# Apolar Packing and Polar Anchoring in a Minibinder Against a DUF1657 Domain

The target was the DUF1657 domain-containing protein from *Cohnella*, a member of a family whose function is not characterised. The site poses a mixed chemical problem. Two helical stretches of the target present a band of leucine, valine, methionine and phenylalanine side chains, which invites a greasy partner. Lysines, aspartates and hydroxyl-bearing residues are scattered along its edges, and these penalise a partner that is greasy everywhere. A binder must therefore bury apolar surface while giving the polar groups suitable company. Nothing here was measured at the bench: the structures were modelled, and each effect was judged from the interface score of a structure prediction model.

Target sequence: MGMPKVHEVEPQVVIMDGKMMNEPLATAGLSPGWLATELEKIGVTVDNVFLGQVDAYQQLYVDLYDDKLQVPAPQGKALLLANLKKLEADLELFAVSTKDKDAKAMYTRTSAALAQVISDLKPMLQG

The starting binder was a 65-residue minibinder built from two helices joined by a short loop. Helix 1 lay towards V117, L121 and M124 of the target, and helix 2 ran along L80, L87 and L91. Each trial altered the best design found up to that point, called the reference.

Starting binder sequence: MSKELKALLKIFKKIEKEAERLLKDLENSKYNLKEDIENVKYLIYKLKQGIKQLESVIEEEEKKQ

Predicted structure:
């Protein structure tokens, strides 16, 4: 069976207009505590989130009310690193799932490049 | 750090361009590649998000200089 994708498995809207949505969280198998922890890791308060969604891989996407509304620089770096790690993992899954040779090559090449970038970035972002 | 982040930004932009080219090729293919088309659209979305995040981090770092 193919791995669920964002388009085929509808994301659960877990934050709307700065409020946690408990029922969608429960549907996704997650708790308000988990969501609070994820937001704390990225340095975002729930009241700054316009839309928060969780995909089938339990990855949190947040859309803030204003593009220039604060993600303090350290939290912004942590968010970048987390997104790169997720993207690397997604690309590895896409590479094994695809039957298209050109797509497979692109997924594989991109995943390897991201893995190297993540390794280079960790010391810089943790400083 | 700004130098390394700018190198990363170049890598993201290159990958995003390659992904957009691949998307075009997949959409024009005579084969049913719907799953790959959706995956590449997702990849493009995530790359553009990462580009915006990295540009913001770079801008903040340059303000400190």
């Amino acid at each position: 069976m193919g791995m669920p994708k964002v388009h085929e498995v509808e994301p659960q809207v877990v934050i709307m207009d700065g409020k946690m949505m408990n029922e969608p969280l429960a549907t996704a198998g997650l708790s308000p505590g988990w969501l609070a922890t994820e937001l704390e890791k990225i340095g975002v308060t729930v009241d700054n989130v316009f839309l928060g969604q969780v995909d089938a891989y339990q990855q949190l996407y947040v859309d803030l009310y204003d593009d220039k509304l604060q993600v303090p620089a350290p939290q912004g770096k942590a968010l970048l690193l987390a997104n790169l790690k997720k993207l690397e993992a997604d690309l590895e899954l896409f590479a094994v799932s695809t039957k298209d040779k050109d797509a497979k090559a692109m997924y594989t090449r991109t995943s390897a490049a991201l893995a190297q970038v993540i390794s280079d970035l960790k010391p810089m972002l943790q400083g | 750090m700004s130098k390394e982040l700018k190198a990363l930004l170049k890598i993201f932009k290159k990958i995003e361009k390659e992904a957009e080219r691949l998307l075009k090729d997949l959409e024009n293919s005579k084969y049913n590649l719907k799953e790959d088309i959706e995956n590449v659209k997702y990849l493009i979305y995530k790359l553009k998000q990462g580009i915006k995040q990295l540009e913001s981090v770079i801008e903040e770092e340059e303000k400190k200089q």

## 1. E to Q at position 35

Position 35 lies near the start of binder helix 2. In the reference, E35 packed against K5 of the target and formed a salt bridge with it. The substitution kept the approximate size of the side chain but removed its charge.

The substitution was predicted to be neutral, and E35 was retained. Q35 had no steady contact with the target, and the modelled placement of the binder shifted. A plausible inference is that this single charge pair contributed little to the predicted affinity.

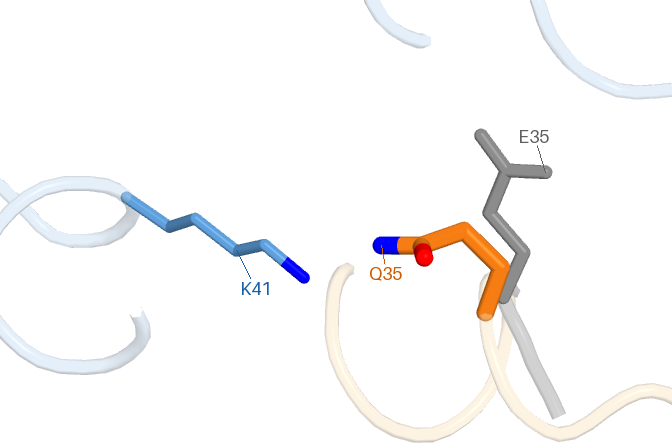
E to Q at position 35, with K41 of the target; the old side chain is gray, the new one orange and the target's residue blue. Only one of the repeated predictions is pictured each time, with dashes for its possible hydrogen bonds; the discussion ignores those that don't recur across predictions.

## 2. L to S at position 22

L22, in the second half of binder helix 1, packed on D102, A103 and M106 of the target. Serine is much smaller, and polar.

The substitution came out ahead in the prediction, and S22 entered the reference. It kept only the contact with M106, while elsewhere I15 of the binder gained A113 and L33 gained D100. Fewer contacts at the position itself do not explain a gain; possibly a polar side chain was better suited than leucine to the neighbourhood of the charged D102.

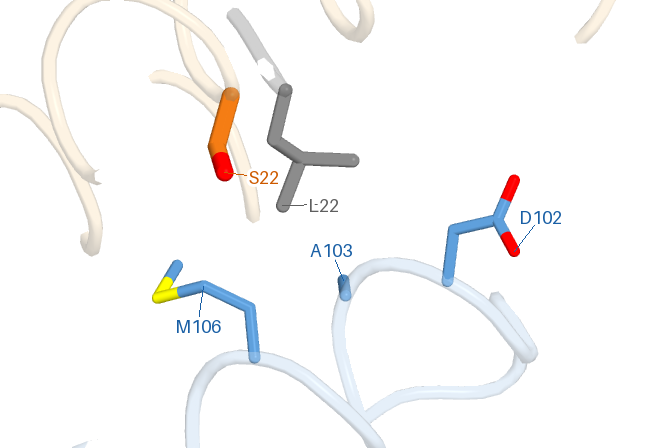
L to S at position 22, with D102, A103 and M106 of the target.

## 3. E to L at position 18 and Q to M at position 53

Two substitutions were made together. E18 on binder helix 1 formed a salt bridge with R109 of the target, and Q53 on helix 2 made a hydrogen bond to N83. Both replacements were apolar.

Predicted affinity was about the same, so neither was kept. L18 had no steady contact with the target, whereas M53 packed on L80 and N83. The new apolar contact may have offset the lost polar ones, but the pair cannot be separated.

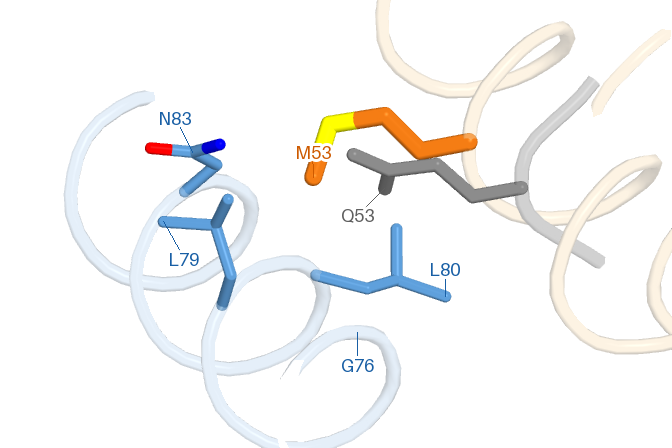
Q to M at position 53, with G76, L79, L80 and N83 of the target.

## 4. Y to S at position 45 and V to I at position 57

Y45, on binder helix 2, had no steady contact with the target. V57, further along the same helix, packed on K77. The first substitution removed an aromatic ring; the second added one carbon to a branched side chain.

A gain was predicted, and both substitutions were carried forward. S45 still touched nothing steadily, but I57 reached G76, K77 and L80, and F12 of the binder also gained L80. The larger side chain at position 57 probably helped by covering more apolar surface, although the contribution of S45 remains unknown.

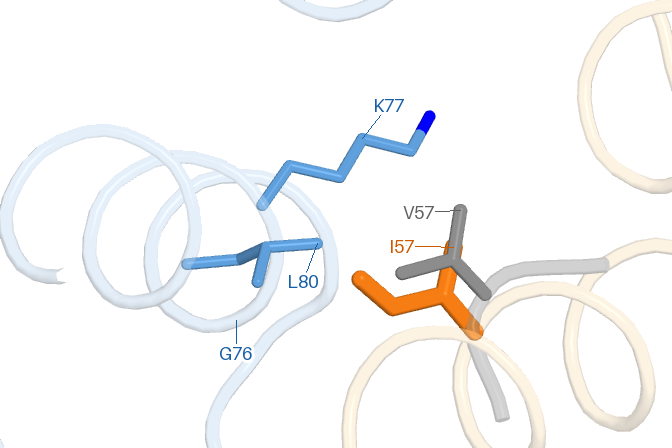
V to I at position 57, with G76, K77 and L80 of the target.

## 5. M to S at position 1, L to I at position 8 and K to M at position 46

M1, at the binder's N-terminus, packed on M124 of the target. L8 on helix 1 packed on V117, D120, L121 and M124, and K46 on helix 2 packed on L87.

The combination was predicted to be beneficial, and all three substitutions joined the reference. S1 lost its contact, and I8 kept all of its partners except V117. M46 reached Q53 and N83 of the target as well as L87, and I57 exchanged L80 for L125. The uncharged, flexible methionine may have suited L87 better than lysine did, but no variant isolated it.

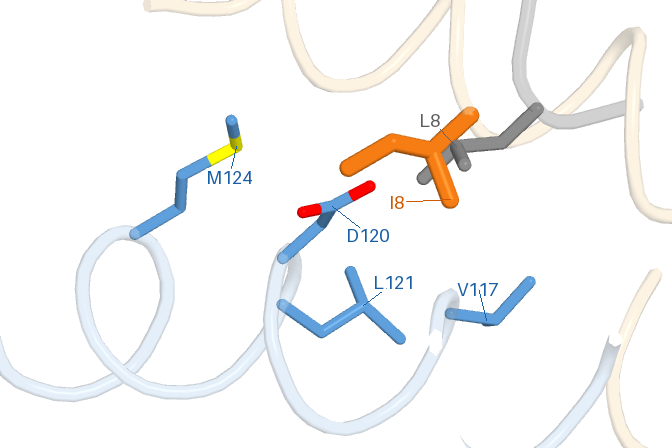
L to I at position 8, with V117, D120, L121 and M124 of the target.

## 6. D to L at position 36 and Q to I at position 49

D36, near the start of binder helix 2, hydrogen-bonded to T98 and Y107 of the target and packed on A103. Q49, on the same helix, packed on L51 and hydrogen-bonded to Q53 of the target. Both polar side chains became aliphatic.

The result was a large predicted loss, and the reference stood. L36 packed on D100 and A103, and I49 on I42 and V62, but the hydrogen bonds were gone. The binder's placement also shifted, and contacts made by L33, N39 and Y42 were lost. Leucine cannot replace the hydrogen bonds of aspartate, which may account for part of the loss; the pair alone did not show which position mattered.

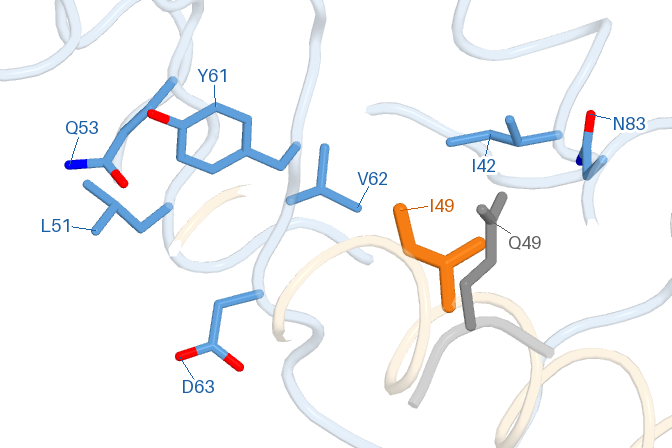
Q to I at position 49, with I42, L51, Q53, Y61, V62, D63 and N83 of the target.

## 7. S to Q at position 56

S56, on binder helix 2, had no steady contact with the target. Glutamine is longer but still polar and uncharged.

This substitution was predicted to be neutral and was not adopted. Q56 made only marginal contact with Q75 of the target, which is consistent with a position at the fringe of the interface.

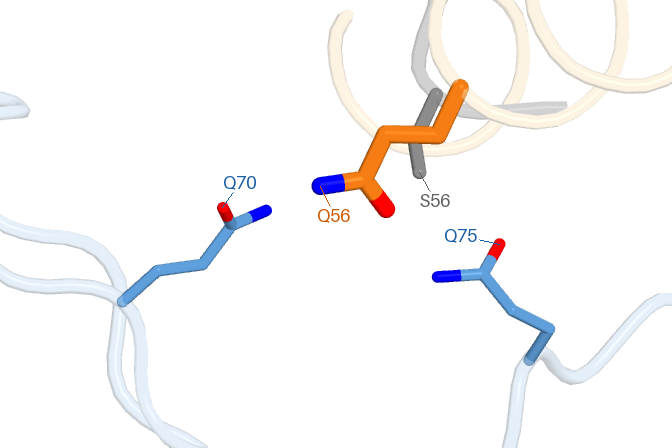
S to Q at position 56, with Q70 and Q75 of the target.

## 8. D to F at position 36, K to Q at position 48 and E to Q at position 61

D36 again held its hydrogen bonds to T98 and Y107 of the target and its contact with A103. K48 packed on F50, and E61, near the end of binder helix 2, formed a salt bridge with K77.

The triple substitution fell far behind in the prediction, and none of it was retained. F36 packed on D102, A103 and Y107, Q48 lost its contact, and Q61 only grazed K77. More packing at position 36 thus accompanied a poorer result, perhaps because the aromatic ring could not supply the lost hydrogen bonds. The other two changes may also have contributed.

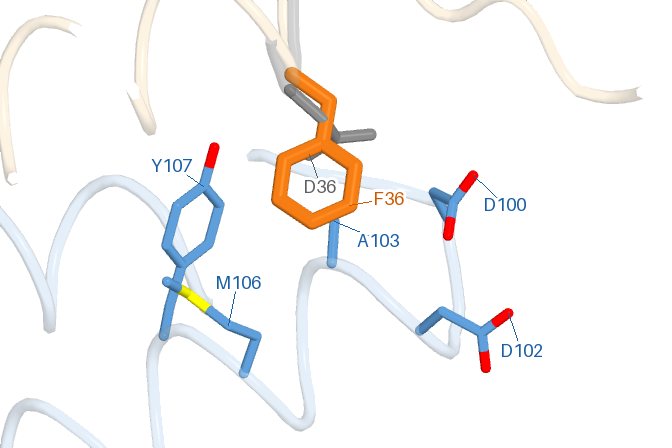
D to F at position 36, with D100, D102, A103, M106 and Y107 of the target.

## 9. E to D at position 4, S to Q at position 22, L to F at position 26 and L to E at position 47

Three of these substitutions fell on binder helix 1. E4 packed on M124 of the target, S22 packed on M106, and L26 lay only loosely against D100 and A103. The fourth was on helix 2, where L47 packed on L87.

Taken together, they made no clear difference to predicted affinity, and the reference was unchanged. D4 and Q22 kept their partners, and F26 packed on A103. E47 touched L87 and T110 only weakly, while F12, I15 and V40 of the binder gained contacts. Those gains may have balanced the weaker packing at position 47.

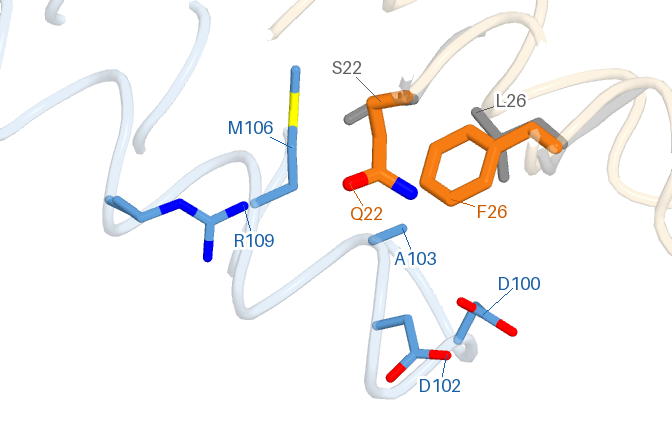
L to F at position 26 and S to Q at position 22, with D100, D102, A103, M106 and R109 of the target.

## 10. L to F at position 47 and K to A at position 52

L47 packed on L87 of the target. K52, also on binder helix 2, packed on D63, hydrogen-bonded to the backbone of L64 and formed a salt bridge with D67.

The prediction placed this variant level with the reference, which was kept. F47 added T110 and L114 to its contact with L87, whereas A52 touched nothing steadily. The binder's placement shifted, and several contacts were exchanged along helix 2. The broader aromatic packing may have compensated for the lost lysine interactions.

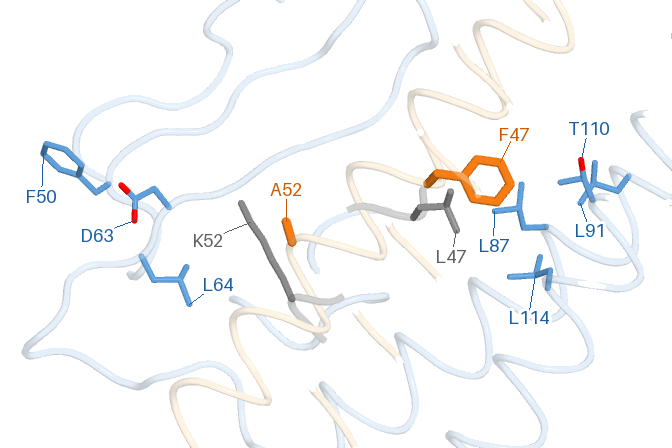
L to F at position 47 and K to A at position 52, with F50, D63, L64, L87, L91, T110 and L114 of the target.

## 11. Q to I at position 49

Here the change at position 49 was made alone. Q49 packed on L51 of the target and hydrogen-bonded to Q53.

Its predicted effect was neutral, and Q49 remained. I49 had no steady contact, though I57 of the binder regained L80. The polar contacts of Q49 were apparently dispensable, which makes the D to L change at position 36 the likelier source of the large loss in trial 6.

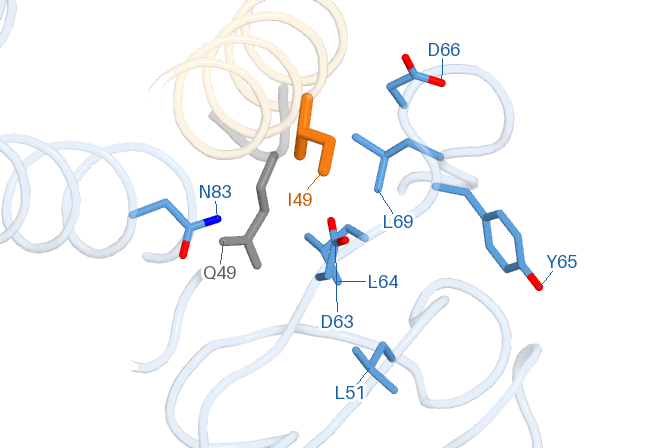
Q to I at position 49, with L51, D63, L64, Y65, D66, L69 and N83 of the target.

## 12. L to M at position 5, F to L at position 12, I to L at position 15 and G to V at position 50

Three positions lay on binder helix 1: L5 packed on M124 of the target, F12 on L84, and I15 on A113. G50, on helix 2, made only slight contact with L80.

Predicted affinity was higher, and all four substitutions were carried forward. M5 kept M124, L12 moved to V117, and L15 touched both T110 and A113. V50 packed on L80, N83 and L84. Elsewhere, Q53 of the binder gained a hydrogen bond to N83 and I57 gained L80, while I8 exchanged M124 for V117. Better-fitting aliphatic packing is a reasonable inference, but the credit belongs to the group.

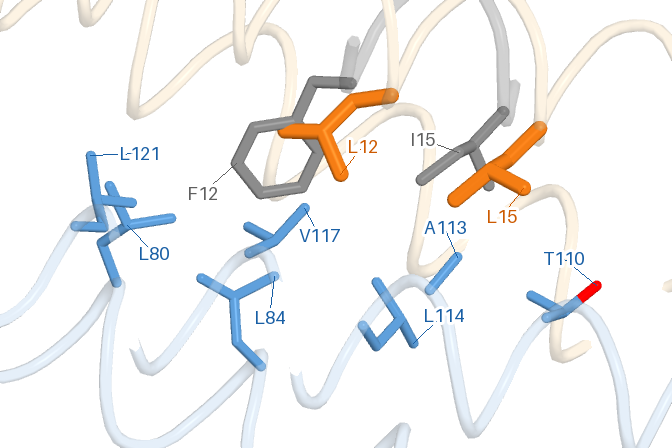
I to L at position 15 and F to L at position 12, with L80, L84, T110, A113, L114, V117 and L121 of the target.

## 13. V to A at position 50

V50, newly in the reference, packed on L80, N83 and L84 of the target. Alanine shortened the side chain but kept it apolar.

The substitution was predicted to be neutral, and V50 stayed. A50 brushed only lightly against L80 and L84, and the hydrogen bond from Q53 of the binder to N83 disappeared, while V40 gained M106. The extra bulk of valine therefore seemed unnecessary for the prediction.

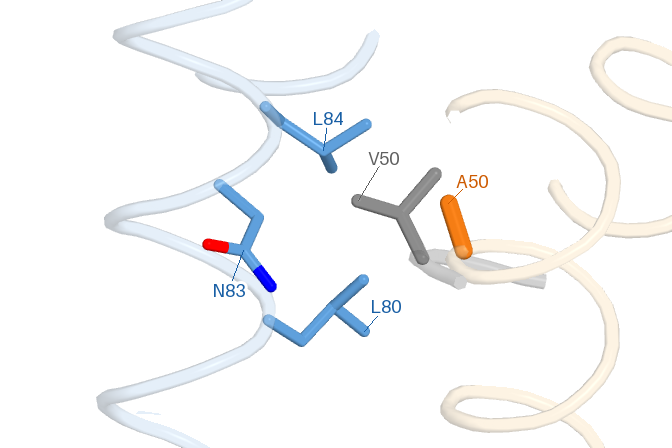
V to A at position 50, with L80, N83 and L84 of the target.

## 14. D to L at position 36, Q to A at position 49 and Q to K at position 53

D36 hydrogen-bonded to T98 and Y107 of the target, and Q49 packed on D63. Q53 packed on L80 and hydrogen-bonded to N83.

This combination was strongly deleterious in the prediction, and the reference was kept. L36 packed on D100, A103 and Y107, A49 packed on L51, and K53 gained a salt bridge with D63 along with contacts to G76 and L80. Even so, the new contacts did not rescue the design. Loss of the hydrogen bonds at position 36 is again a plausible cause, though not an isolated one.

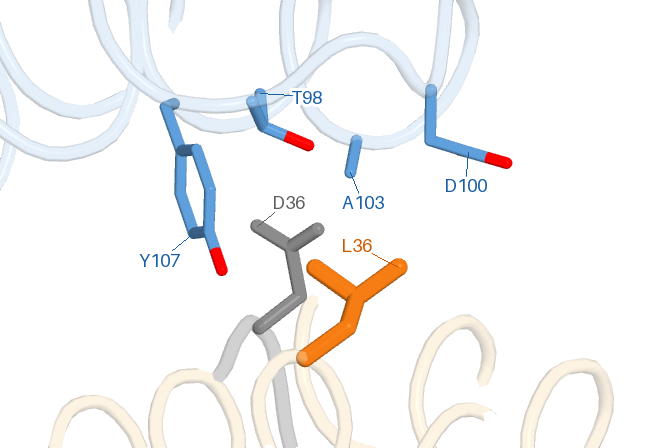
D to L at position 36, with T98, D100, A103 and Y107 of the target.

## 15. D to G at position 36, V to R at position 50 and E to S at position 59

D36 made the same two hydrogen bonds, and V50 packed on L80, N83 and L84 of the target. E59, on binder helix 2, had no steady contact.

A large loss was predicted, and none of the three was adopted. G36 lay only loosely against Y107, R50 kept all three of V50's partners, and S59 touched nothing steadily. The binder's placement shifted as well. Glycine has no side chain with which to replace aspartate's hydrogen bonds, but a charge introduced at position 50 may also have been costly.

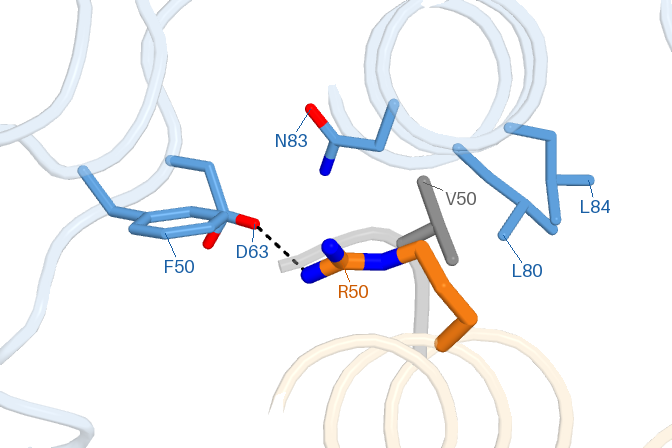
V to R at position 50, with F50, D63, L80, N83 and L84 of the target.

## 16. D to T at position 36 and Q to S at position 53

D36 again hydrogen-bonded to T98 and Y107 of the target; Q53 packed on L80 and hydrogen-bonded to N83. Both replacements were shorter but still polar.

The pair came out behind in the prediction, by a plain margin, and the reference stood. T36 made only faint contact with T98, D100, A103 and Y107, and S53 kept L80 but not the hydrogen bond to N83. Polarity alone was apparently insufficient; the shorter side chains may have been unable to keep the original interactions.

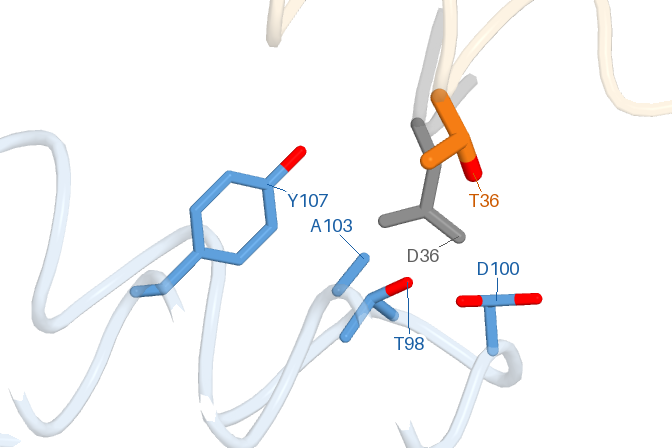
D to T at position 36, with T98, D100, A103 and Y107 of the target.

## 17. L to Q at position 43 and S to K at position 45

L43, on binder helix 2, packed on L87, L91 and M106 of the target. S45 had no steady contact.

The prediction showed no clear change, and both original residues were kept. Q43 still packed on L91 and M106, and K45 remained without a steady contact. Glutamine is long enough to preserve part of leucine's packing, which may explain the tolerance.

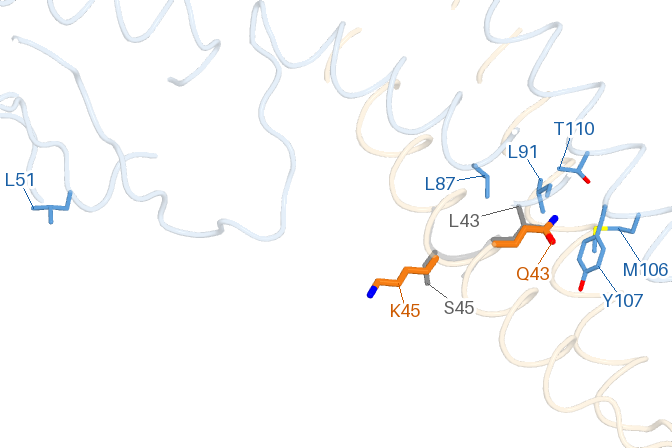
L to Q at position 43 and S to K at position 45, with L51, L87, L91, M106, Y107 and T110 of the target.

## 18. K to P at position 30, S to A at position 45, Q to I at position 49 and K to S at position 52

K30, in the loop between the binder's helices, and S45 had no steady contact with the target. Q49 packed on D63, and K52 formed a salt bridge with D67.

The four substitutions were neutral overall in the prediction, and none was carried forward. P30 touched nothing steadily, A45 packed on L51, and I49 packed on L51 and Q53 of the target. S52 lost the salt bridge. New apolar contacts may have balanced that loss.

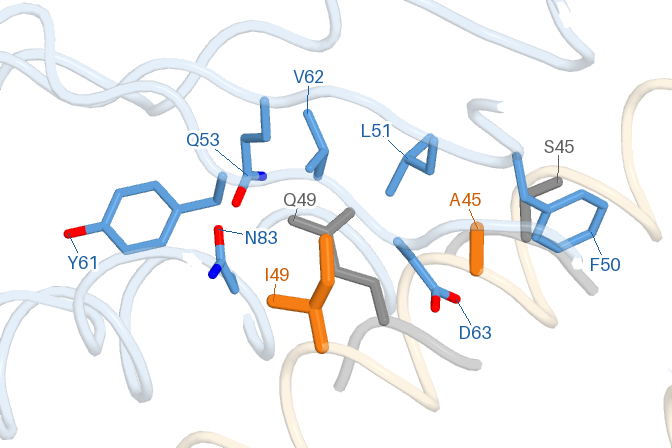
Q to I at position 49 and S to A at position 45, with F50, L51, Q53, Y61, V62, D63 and N83 of the target.

## 19. Y to D at position 42 and I to R at position 57

Y42, on binder helix 2, hydrogen-bonded to D90 of the target and packed on D90 and F94. I57 packed on K77, L80 and L125.

The pair was predicted to be deleterious, and the reference was retained. D42 had no steady contact. R57 packed only on K77, a residue of like charge, and the salt bridge from E61 of the binder to K77 was lost. Replacing apolar packing with charge is a likely reason, although the two positions were not tested separately.

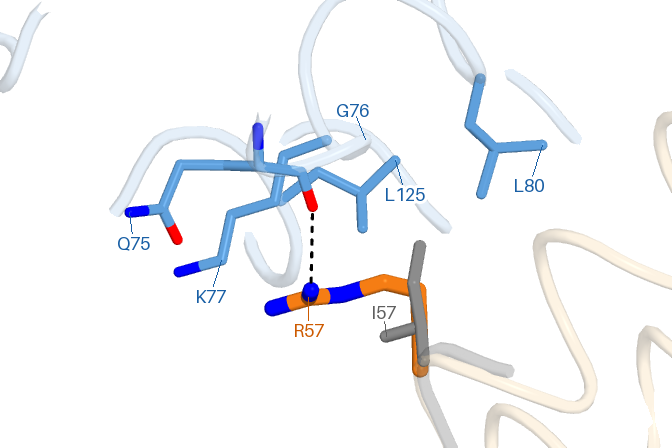
I to R at position 57, with Q75, G76, K77, L80 and L125 of the target.

## The final design

The best design overall was the one established in trial 12. It was predicted to be far better than the starting binder, with a confidently modelled interface.

Final binder sequence: SSKEMKAILKILKKLEKEAERSLKDLENSKYNLKEDIENVKYLISMLKQVIKQLESIIEEEEKKQ

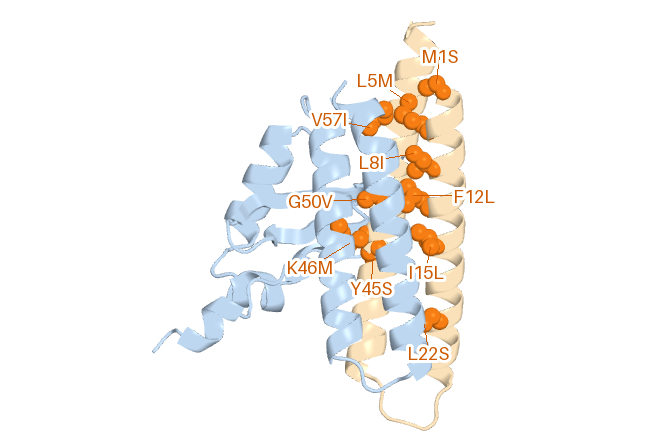
The whole final complex, with the target in pale blue, the binder in pale orange and the side chains that differ from the start as orange spheres.

## What this target wants from a binder

The predictions favored an apolar face on helix 1, with medium-sized side chains at positions 5, 8, 12 and 15 set against T110, A113, V117, L121 and M124 of the target. The substitutions there arrived in groups, so the exact choice at each position remains open. Position 22 was clearer: serine, tested alone, was preferred to leucine, and glutamine was tolerated within a neutral group.

On helix 2, the most consistent signal was aspartate at position 36, hydrogen-bonded to T98 and Y107. Leucine, phenylalanine, glycine and threonine all appeared in losing designs, even where packing increased. Each came with other substitutions, so the case is strong but not isolated. Isoleucine at position 57, covering K77, L80 and L125, and tyrosine at position 42, meeting D90 and F94, also merit keeping; arginine and aspartate there lost as a pair.

Other positions were more forgiving. Position 50 accepted valine or alanine, whereas arginine appeared only in a losing combination. Position 43 accepted glutamine, and position 47 accepted phenylalanine or glutamate, within neutral groups. Glutamine at position 35 and isoleucine at position 49 were neutral when tested alone, and the salt bridge from K52 to D67 was lost twice without a net predicted cost.

The predictions therefore favor aliphatic side chains along the leucine-rich band, a retained aspartate at position 36, and caution about placing charge where the binder packs against L80 and L125. They also advise against judging a substitution by its number of contacts: S22 made fewer and was favored, while F36 packed well in a design that was not.